# Fitting a nanobody to a phage tail assembly protein

How does a binder grip a surface where charged side chains lie right beside greasy ones? Covering hydrophobic groups is usually favorable, but burying a charge is costly unless it finds a partner. This site on a phage tail assembly protein poses both problems to a nanobody.

Target: MENKKQNTAAEESGNIFAVAEKQDEATANDGVFTLHLTRPLEHEGKSYSDLTFDFDSLSGSDSLAIERELQMLGHTVIVANFDSEYLIRVCVKACTEPLGIDALGKLSIRDFNRLRNTVRGFLSRKE

Starting nanobody: QVQLQESGGGLVQAGGSLRLSCAASGRIEDINRMGWYRQAPGKERELVATIGRRGFTKYADSVRGRFTIARDNAKNTVYLQMNSLNPEDTAVYYCNAERYQYLTSGHAEYWGQGTQVTVSS

The predicted pose of the binder on its target:
Amino acid sequence: MENKKQNTAAEESGNIFAVAEKQDEATANDGVFTLHLTRPLEHEGKSYSDLTFDFDSLSGSDSLAIERELQMLGHTVIVANFDSEYLIRVCVKACTEPLGIDALGKLSIRDFNRLRNTVRGFLSRKE
Amino acid sequence: QVQLQESGGGLVQAGGSLRLSCAASGRIEDINRMGWYRQAPGKERELVATIGRRGFTKYADSVRGRFTIARDNAKNTVYLQMNSLNPEDTAVYYCNAERYQYLTSGHAEYWGQGTQVTVSS
């Protein structure tokens, strides 16, 4: 299967469609992860067999905002990369479908653990 | 709280092109993904294309290779270039934006009013 390669903006700042064409292809190893579910997720009348998470879209500001959110919910984050409440919210922010924590909580425990382990691995890799 | 204004729809002959734009205003901080959905009469609204803050795109299979989504973050505007249009592309096209909703830990979605695209044979 051929996906047209999405090129990043190669210094051509004046043509946003040229930039978009360069970014038309997802890279599998550039902070984007597709979770192939062992059972479909049903949420709000829609069925999902795969979920894609764009972790590369997030920055340190997102991390700090999640910590503030959790503090307001009465949960103190001590070690973020080992905190499941933090990790799942990273996944919610990165999800390319409009699926919140209530939807991701419906994943099978097997698929949920696969997701959690993946995001922890992504955040801990020195790459 | 987020307002989306579409433009660029209209009537075009098969094989032609149109470009849609959607400008976001209001509480535009933390808009993560923007995109386009469409709804033909008697059908459910379906994804056309979405794009994230750093340019990660997703396309429906039916439009891949013909449609291109682009996002100008400085203007909070998303564009959809539609080439090689056919009558099956006839629909109302809706702009969509997603913002992370803190405390509920979900996504707030905002929708434009829609713009009609009609492709005649």

All structures and binding changes here are computed, and none is measured. Residues are numbered sequentially along each chain, without an antibody numbering scheme. Mutations are always in the binder, and each variant is compared with the parent, the best design so far.

## 1. Y59N + S105T

Q: Y59 in CDR2 has no steady contact. S105 in CDR3 hydrogen-bonds to the target's E69, R89 and I101 backbone. Does Y59N + S105T strengthen, weaken or preserve predicted binding?

A: Weakens it greatly, by this estimate. No reliable pose emerges. Threonine keeps the hydroxyl, but its added methyl may crowd the site; losing the tyrosine could also matter.

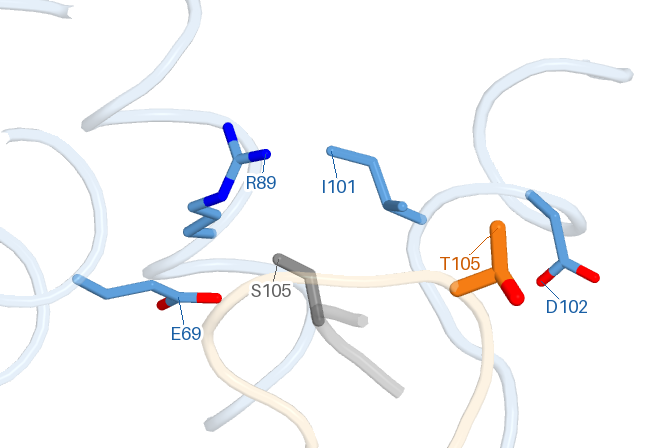
S105T laid onto the parent's pose near target E69, R89 and I101, with the old side chain gray, the new one orange and target residues blue. Throughout, dashed lines are the polar contacts of just the one model drawn; the discussion ignores those that don't recur across predictions.

## 2. R53Y + G106H

Q: R53 in CDR2 forms a salt bridge with target D62 and hydrogen-bonds to the target's S57 backbone. G106 in CDR3 grazes target G100. Should R53Y + G106H go into affinity maturation?

A: No; predicted binding falls sharply. The complex cannot be placed with confidence. Either ring may be too bulky for its position.

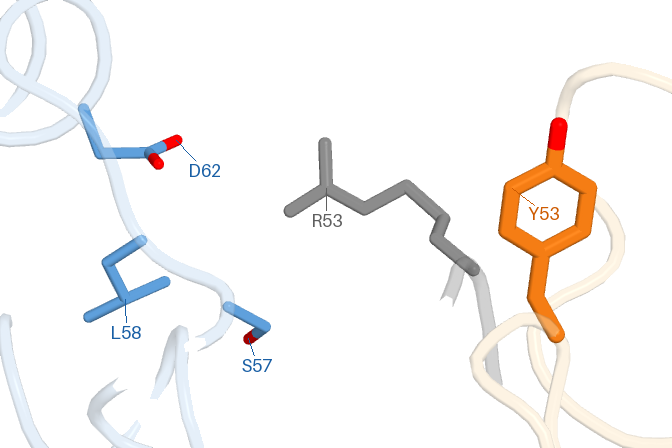
R53Y beside target S57, L58 and D62.

## 3. D30N + T57A + E109Q

Q: D30 in CDR1 has no steady contact, T57 in CDR2 brushes target Q23, and E109 in CDR3 rests on target P98. Say we engineer in D30N + T57A + E109Q. Gain, loss or no real change?

A: A predicted gain, and this becomes the parent. Q109 still rests on P98, while N30 and A57 make no lasting contact. Contacts don't explain the gain, though shedding negative charge may suit this acidic target.

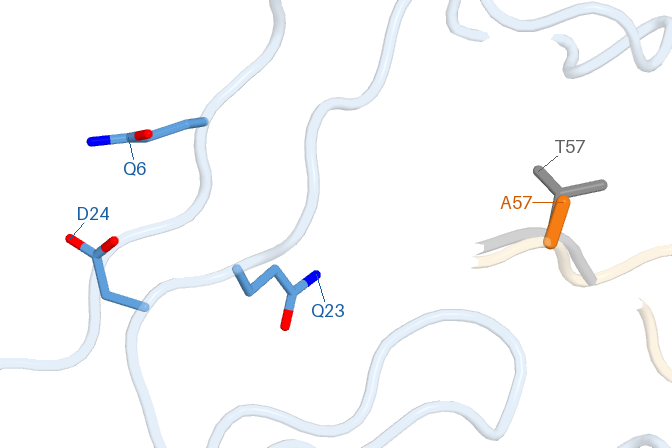
T57A near target Q23 and D24.

## 4. Y102W + S105E

Q: Y102 in CDR3 lies against target A65 and E69 and hydrogen-bonds to target K93. S105 bonds to target E69, R89 and I101. Does Y102W + S105E make the binder less sticky?

A: Yes, far less sticky in the model, with no dependable pose. Glutamate would bring negative charge close to E69, and tryptophan may not fit against the helix.

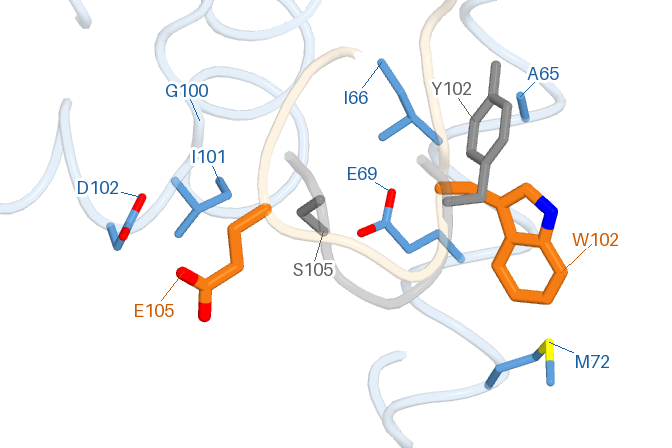
Y102W + S105E among target A65, I66, E69 and I101.

## 5. Y102H + G106E

Q: Y102 contacts target A65, E69 and K93, and G106 skims target G100. What is the best estimate for Y102H + G106E: stronger, weaker or preserved binding?

A: Much weaker, by this estimate. The binding geometry is left uncertain. Replacing glycine may strain the loop, although the histidine could share the blame.

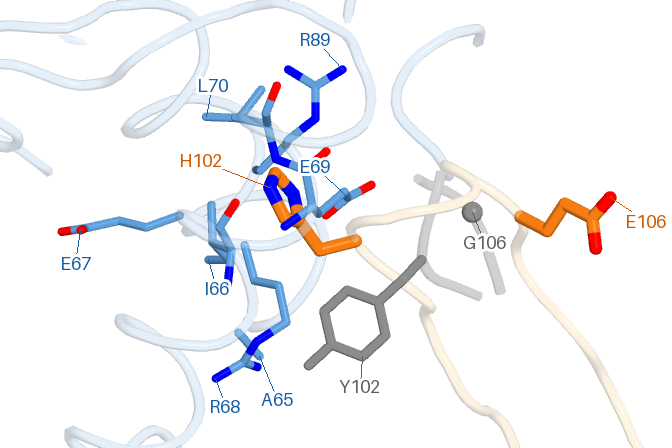
Y102H + G106E overlaid on the parent's pose near target A65, E69 and R89.

## 6. R33S + R53K + S105A

Q: R33 in CDR1 leans on target T96, R53 pairs with target D62, and S105 bonds to target E69 and R89. Is R33S + R53K + S105A worth taking into maturation?

A: No; it seems to undermine predicted binding badly. The pose shifts, and S33 hardly reaches T96. K53 keeps the backbone bond to target S57 but loses D62 and sits near the like-charged target K93. A105 keeps its backbone bond to target I101 but has no hydroxyl for E69 and R89. These losses probably add up.

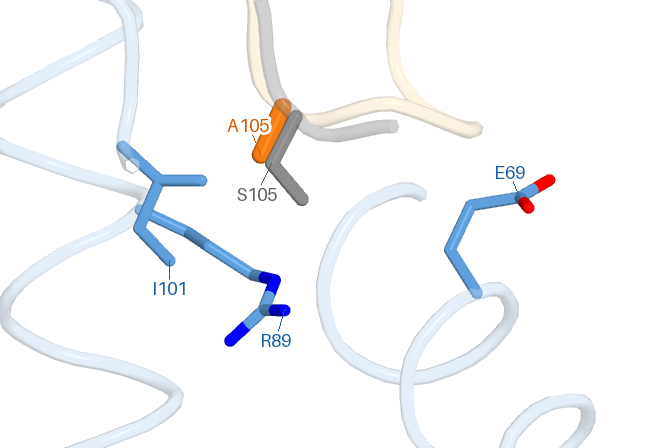
S105A beside target E69, R89 and I101.

## 7. R53S + L103V

Q: R53 bonds to target S57 and D62. L103 in CDR3 nestles against target E69, M72 and L73, and its backbone bonds to E69. Suppose we introduce R53S + L103V. Gain, loss or no real change?

A: No real change is predicted, so the parent stays. Both shorter residues lose most of their contacts, and binder Y100 lets go of E69. Binder Y102 trades target K93 for D62 and I66, which may compensate.

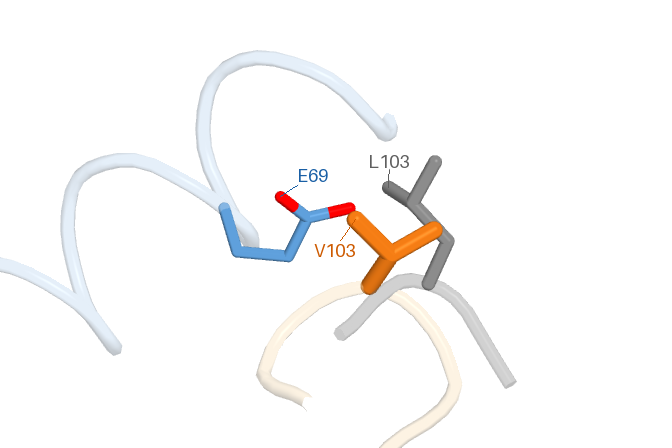
L103V near target E69, with the old binder laid onto the new pose.

## 8. F56H + K58H

Q: In CDR2, F56 covers target V32, T52, D54 and T96, while K58 hydrogen-bonds to T96 and forms a salt bridge with target E97. With F56H + K58H, does the binder lose stickiness?

A: Yes, a great deal, as modelled. In a shifted pose, H56 bonds to target G31 and D54, and H58 takes over the V32 patch without pairing with E97. The new bonds apparently cannot replace phenylalanine's packing and lysine's charge.

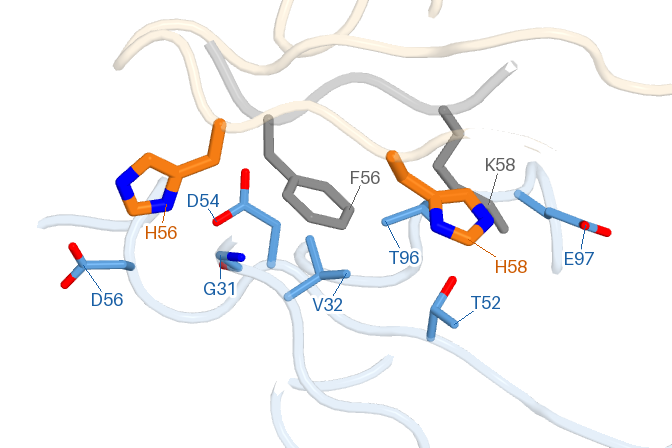
F56H + K58H among target G31, V32, T52, D54, T96 and E97.

## 9. E98L + Y102P

Q: In CDR3, E98 sits on target P98, and Y102 touches target A65, E69 and K93. Would E98L + Y102P strengthen, weaken or preserve binding?

A: Strengthens, by this estimate, and both mutations carry forward. The pose shifts, with L98 on P98 and P102 only grazing E69. Leucine plausibly suits the nonpolar ring of P98 better than glutamate, and P102 may stiffen the loop.

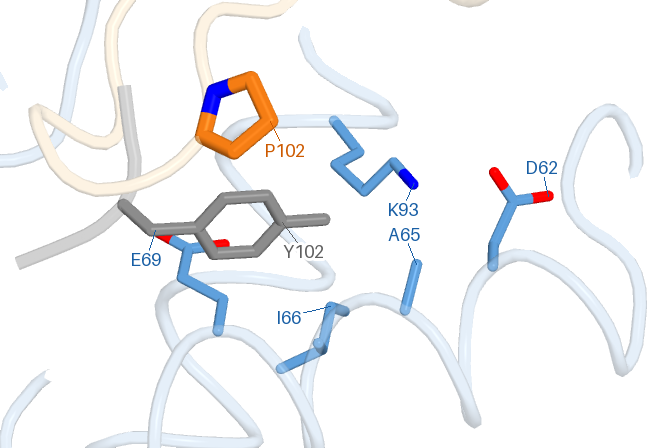
Y102P near target A65, E69 and K93.

## 10. N32M + T104I

Q: N32 in CDR1 hydrogen-bonds to the backbone of target K93, and T104 in CDR3 lightly touches target I101. Should N32M + T104I join the maturation round?

A: Yes; it seems to boost predicted binding, giving a new parent. The pose adjusts, and M32 lies against K93, perhaps exploiting lysine's hydrocarbon stem. I104 still only skims I101, so the credit is uncertain.

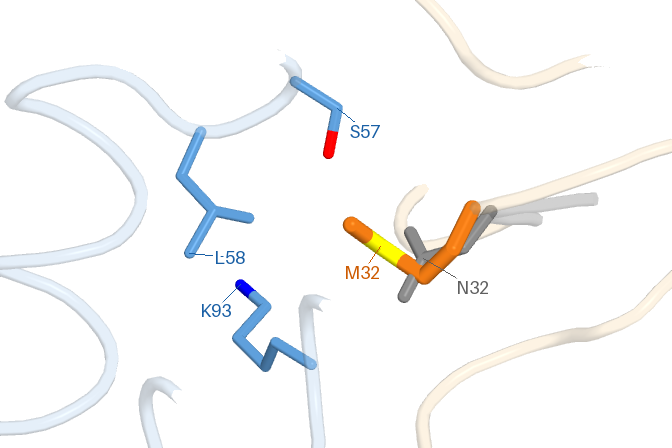
N32M beside target S57, L58 and K93.

## 11. G55S + G106W

Q: G55 in CDR2 brushes target Q23, and G106 brushes target V92 and G100. Say we build G55S + G106W. Gain, loss or no real change?

A: A predicted loss. S55 grazes target D56 and W106 reaches target D102, but binder S105 stops packing against target R89. The large ring may disturb the loop.

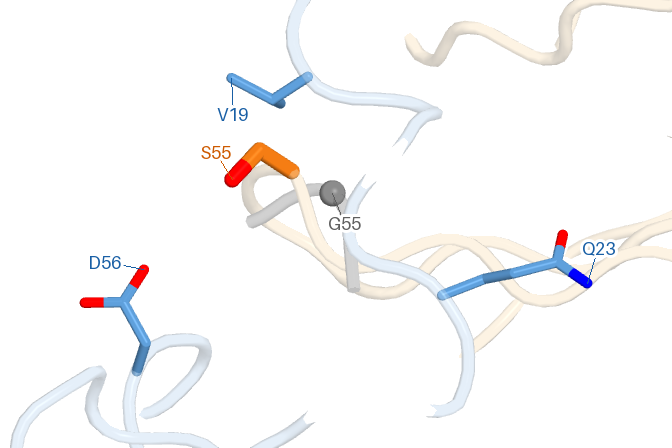
G55S near target V19, Q23 and D56.

## 12. M32N + K58L + L103S

Q: M32 rests on target K93, K58 engages target T96 and E97, and L103 contacts target E69, M72 and L73. Is the binder less sticky with M32N + K58L + L103S?

A: Yes, less sticky in the prediction. N32 regains its bond to the K93 backbone, but L58 keeps only the packing on T96, and S103 loses steady contact. Giving up a salt bridge and hydrophobic cover together is the likely cost.

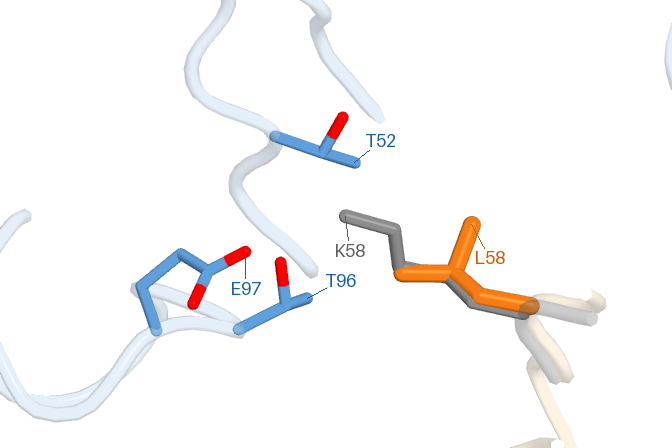
K58L beside target T52, T96 and E97.

## 13. G55T + L98I

Q: G55 just reaches target Q23, and L98 lies on target P98. Is G55T + L98I expected to strengthen, weaken or preserve binding?

A: Preserves it, by this estimate, and the parent is unchanged. I98 keeps the P98 contact. T55 meets target V19 and hydrogen-bonds to Q23, yet these additions bring no clear net benefit.

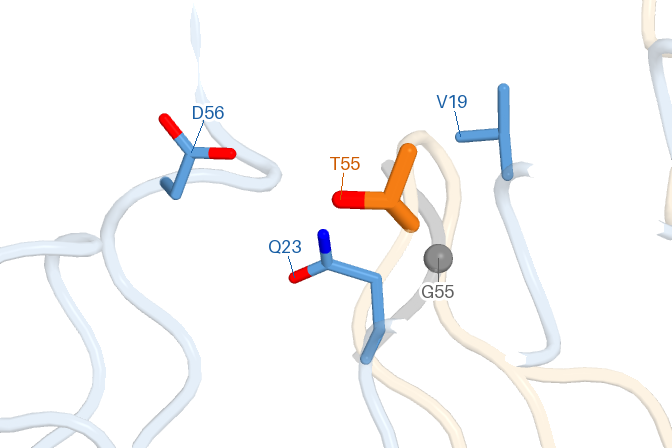
G55T near target V19, Q23 and D56.

## 14. M32Q + Y100H

Q: M32 contacts target K93. Y100 in CDR3 hydrogen-bonds to target E69 and packs against E69, V92 and K93. Does M32Q + Y100H belong in the maturation round?

A: No; predicted binding drops steeply. Q32 makes only glancing contacts, and H100 retains just K93. Binder L103 and S105 also lose their bonds to E69, suggesting that the longer tyrosine helps organize this network.

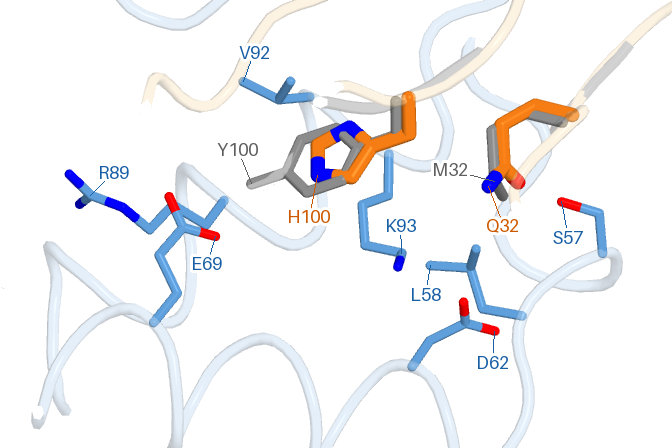
M32Q + Y100H among target L58, D62, E69, V92 and K93.

## 15. A57N + G106Y

Q: A57 in CDR2 now skims target D24 and T27, and G106 skims target V92 and G100. Suppose we make A57N + G106Y. Gain, loss or no real change?

A: A loss, as computed. Both new side chains make only faint contact. Binder R54 loses its salt bridge to target D56, while binder S105 and H107 lose packing on target R89 and V92, respectively. Again, bulk at 106 may unsettle the loop.

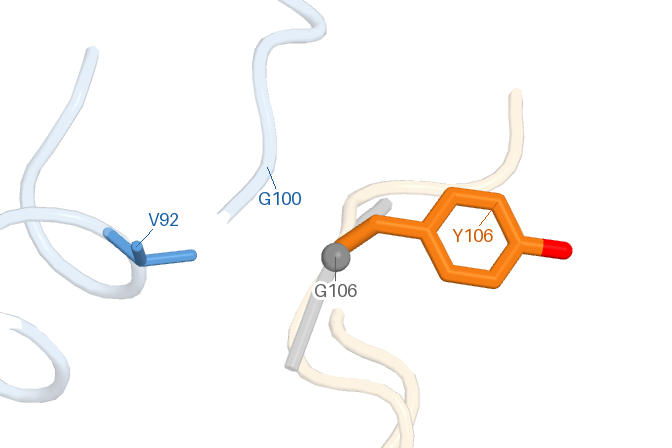
G106Y beside target V92 and G100.

## What this target wants

The best design is variant 10, carrying D30N + N32M + T57A + E98L + Y102P + T104I + E109Q. It has a confidently modelled interface and is predicted to bind far better than the start.

Final nanobody: QVQLQESGGGLVQAGGSLRLSCAASGRIENIMRMGWYRQAPGKERELVATIGRRGFAKYADSVRGRFTIARDNAKNTVYLQMNSLNPEDTAVYYCNALRYQPLISGHAQYWGQGTQVTVSS

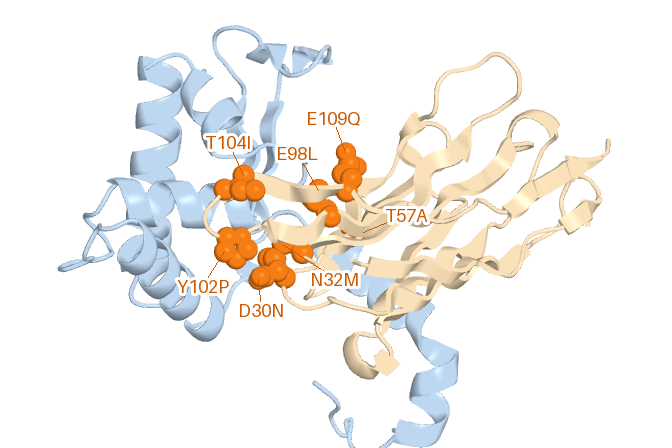
The final complex, with the target pale blue, the binder pale orange and side chains that differ from the start as orange spheres.

Because mutations came in groups, each position's role is an inference. In CDR3, the predictions favor the hydroxyls of Y100 and S105 around target E69, glycine at 106, and leucine or isoleucine at 98 against target P98. Proline at 102 and isoleucine at 104 both fit. L103 covers target M72 and L73, though valine passes in one pairing.

Elsewhere, they favor hydrophobic F56 on the target's V32 patch, M32 against target K93, and positive R54 and K58 facing target D56 and E97. R53 pairs with target D62 but appears replaceable in at least one context. Framework R19, T68, A70, Y79 and Q81 gather around target F17 and remain untested.

The predictions argue against replacing S105, adding bulk at 106, or putting histidine in place of Y100 or the F56 and K58 pair. They favor less negative charge on the binder and more nonpolar contact, with the bonds to target E69 left intact.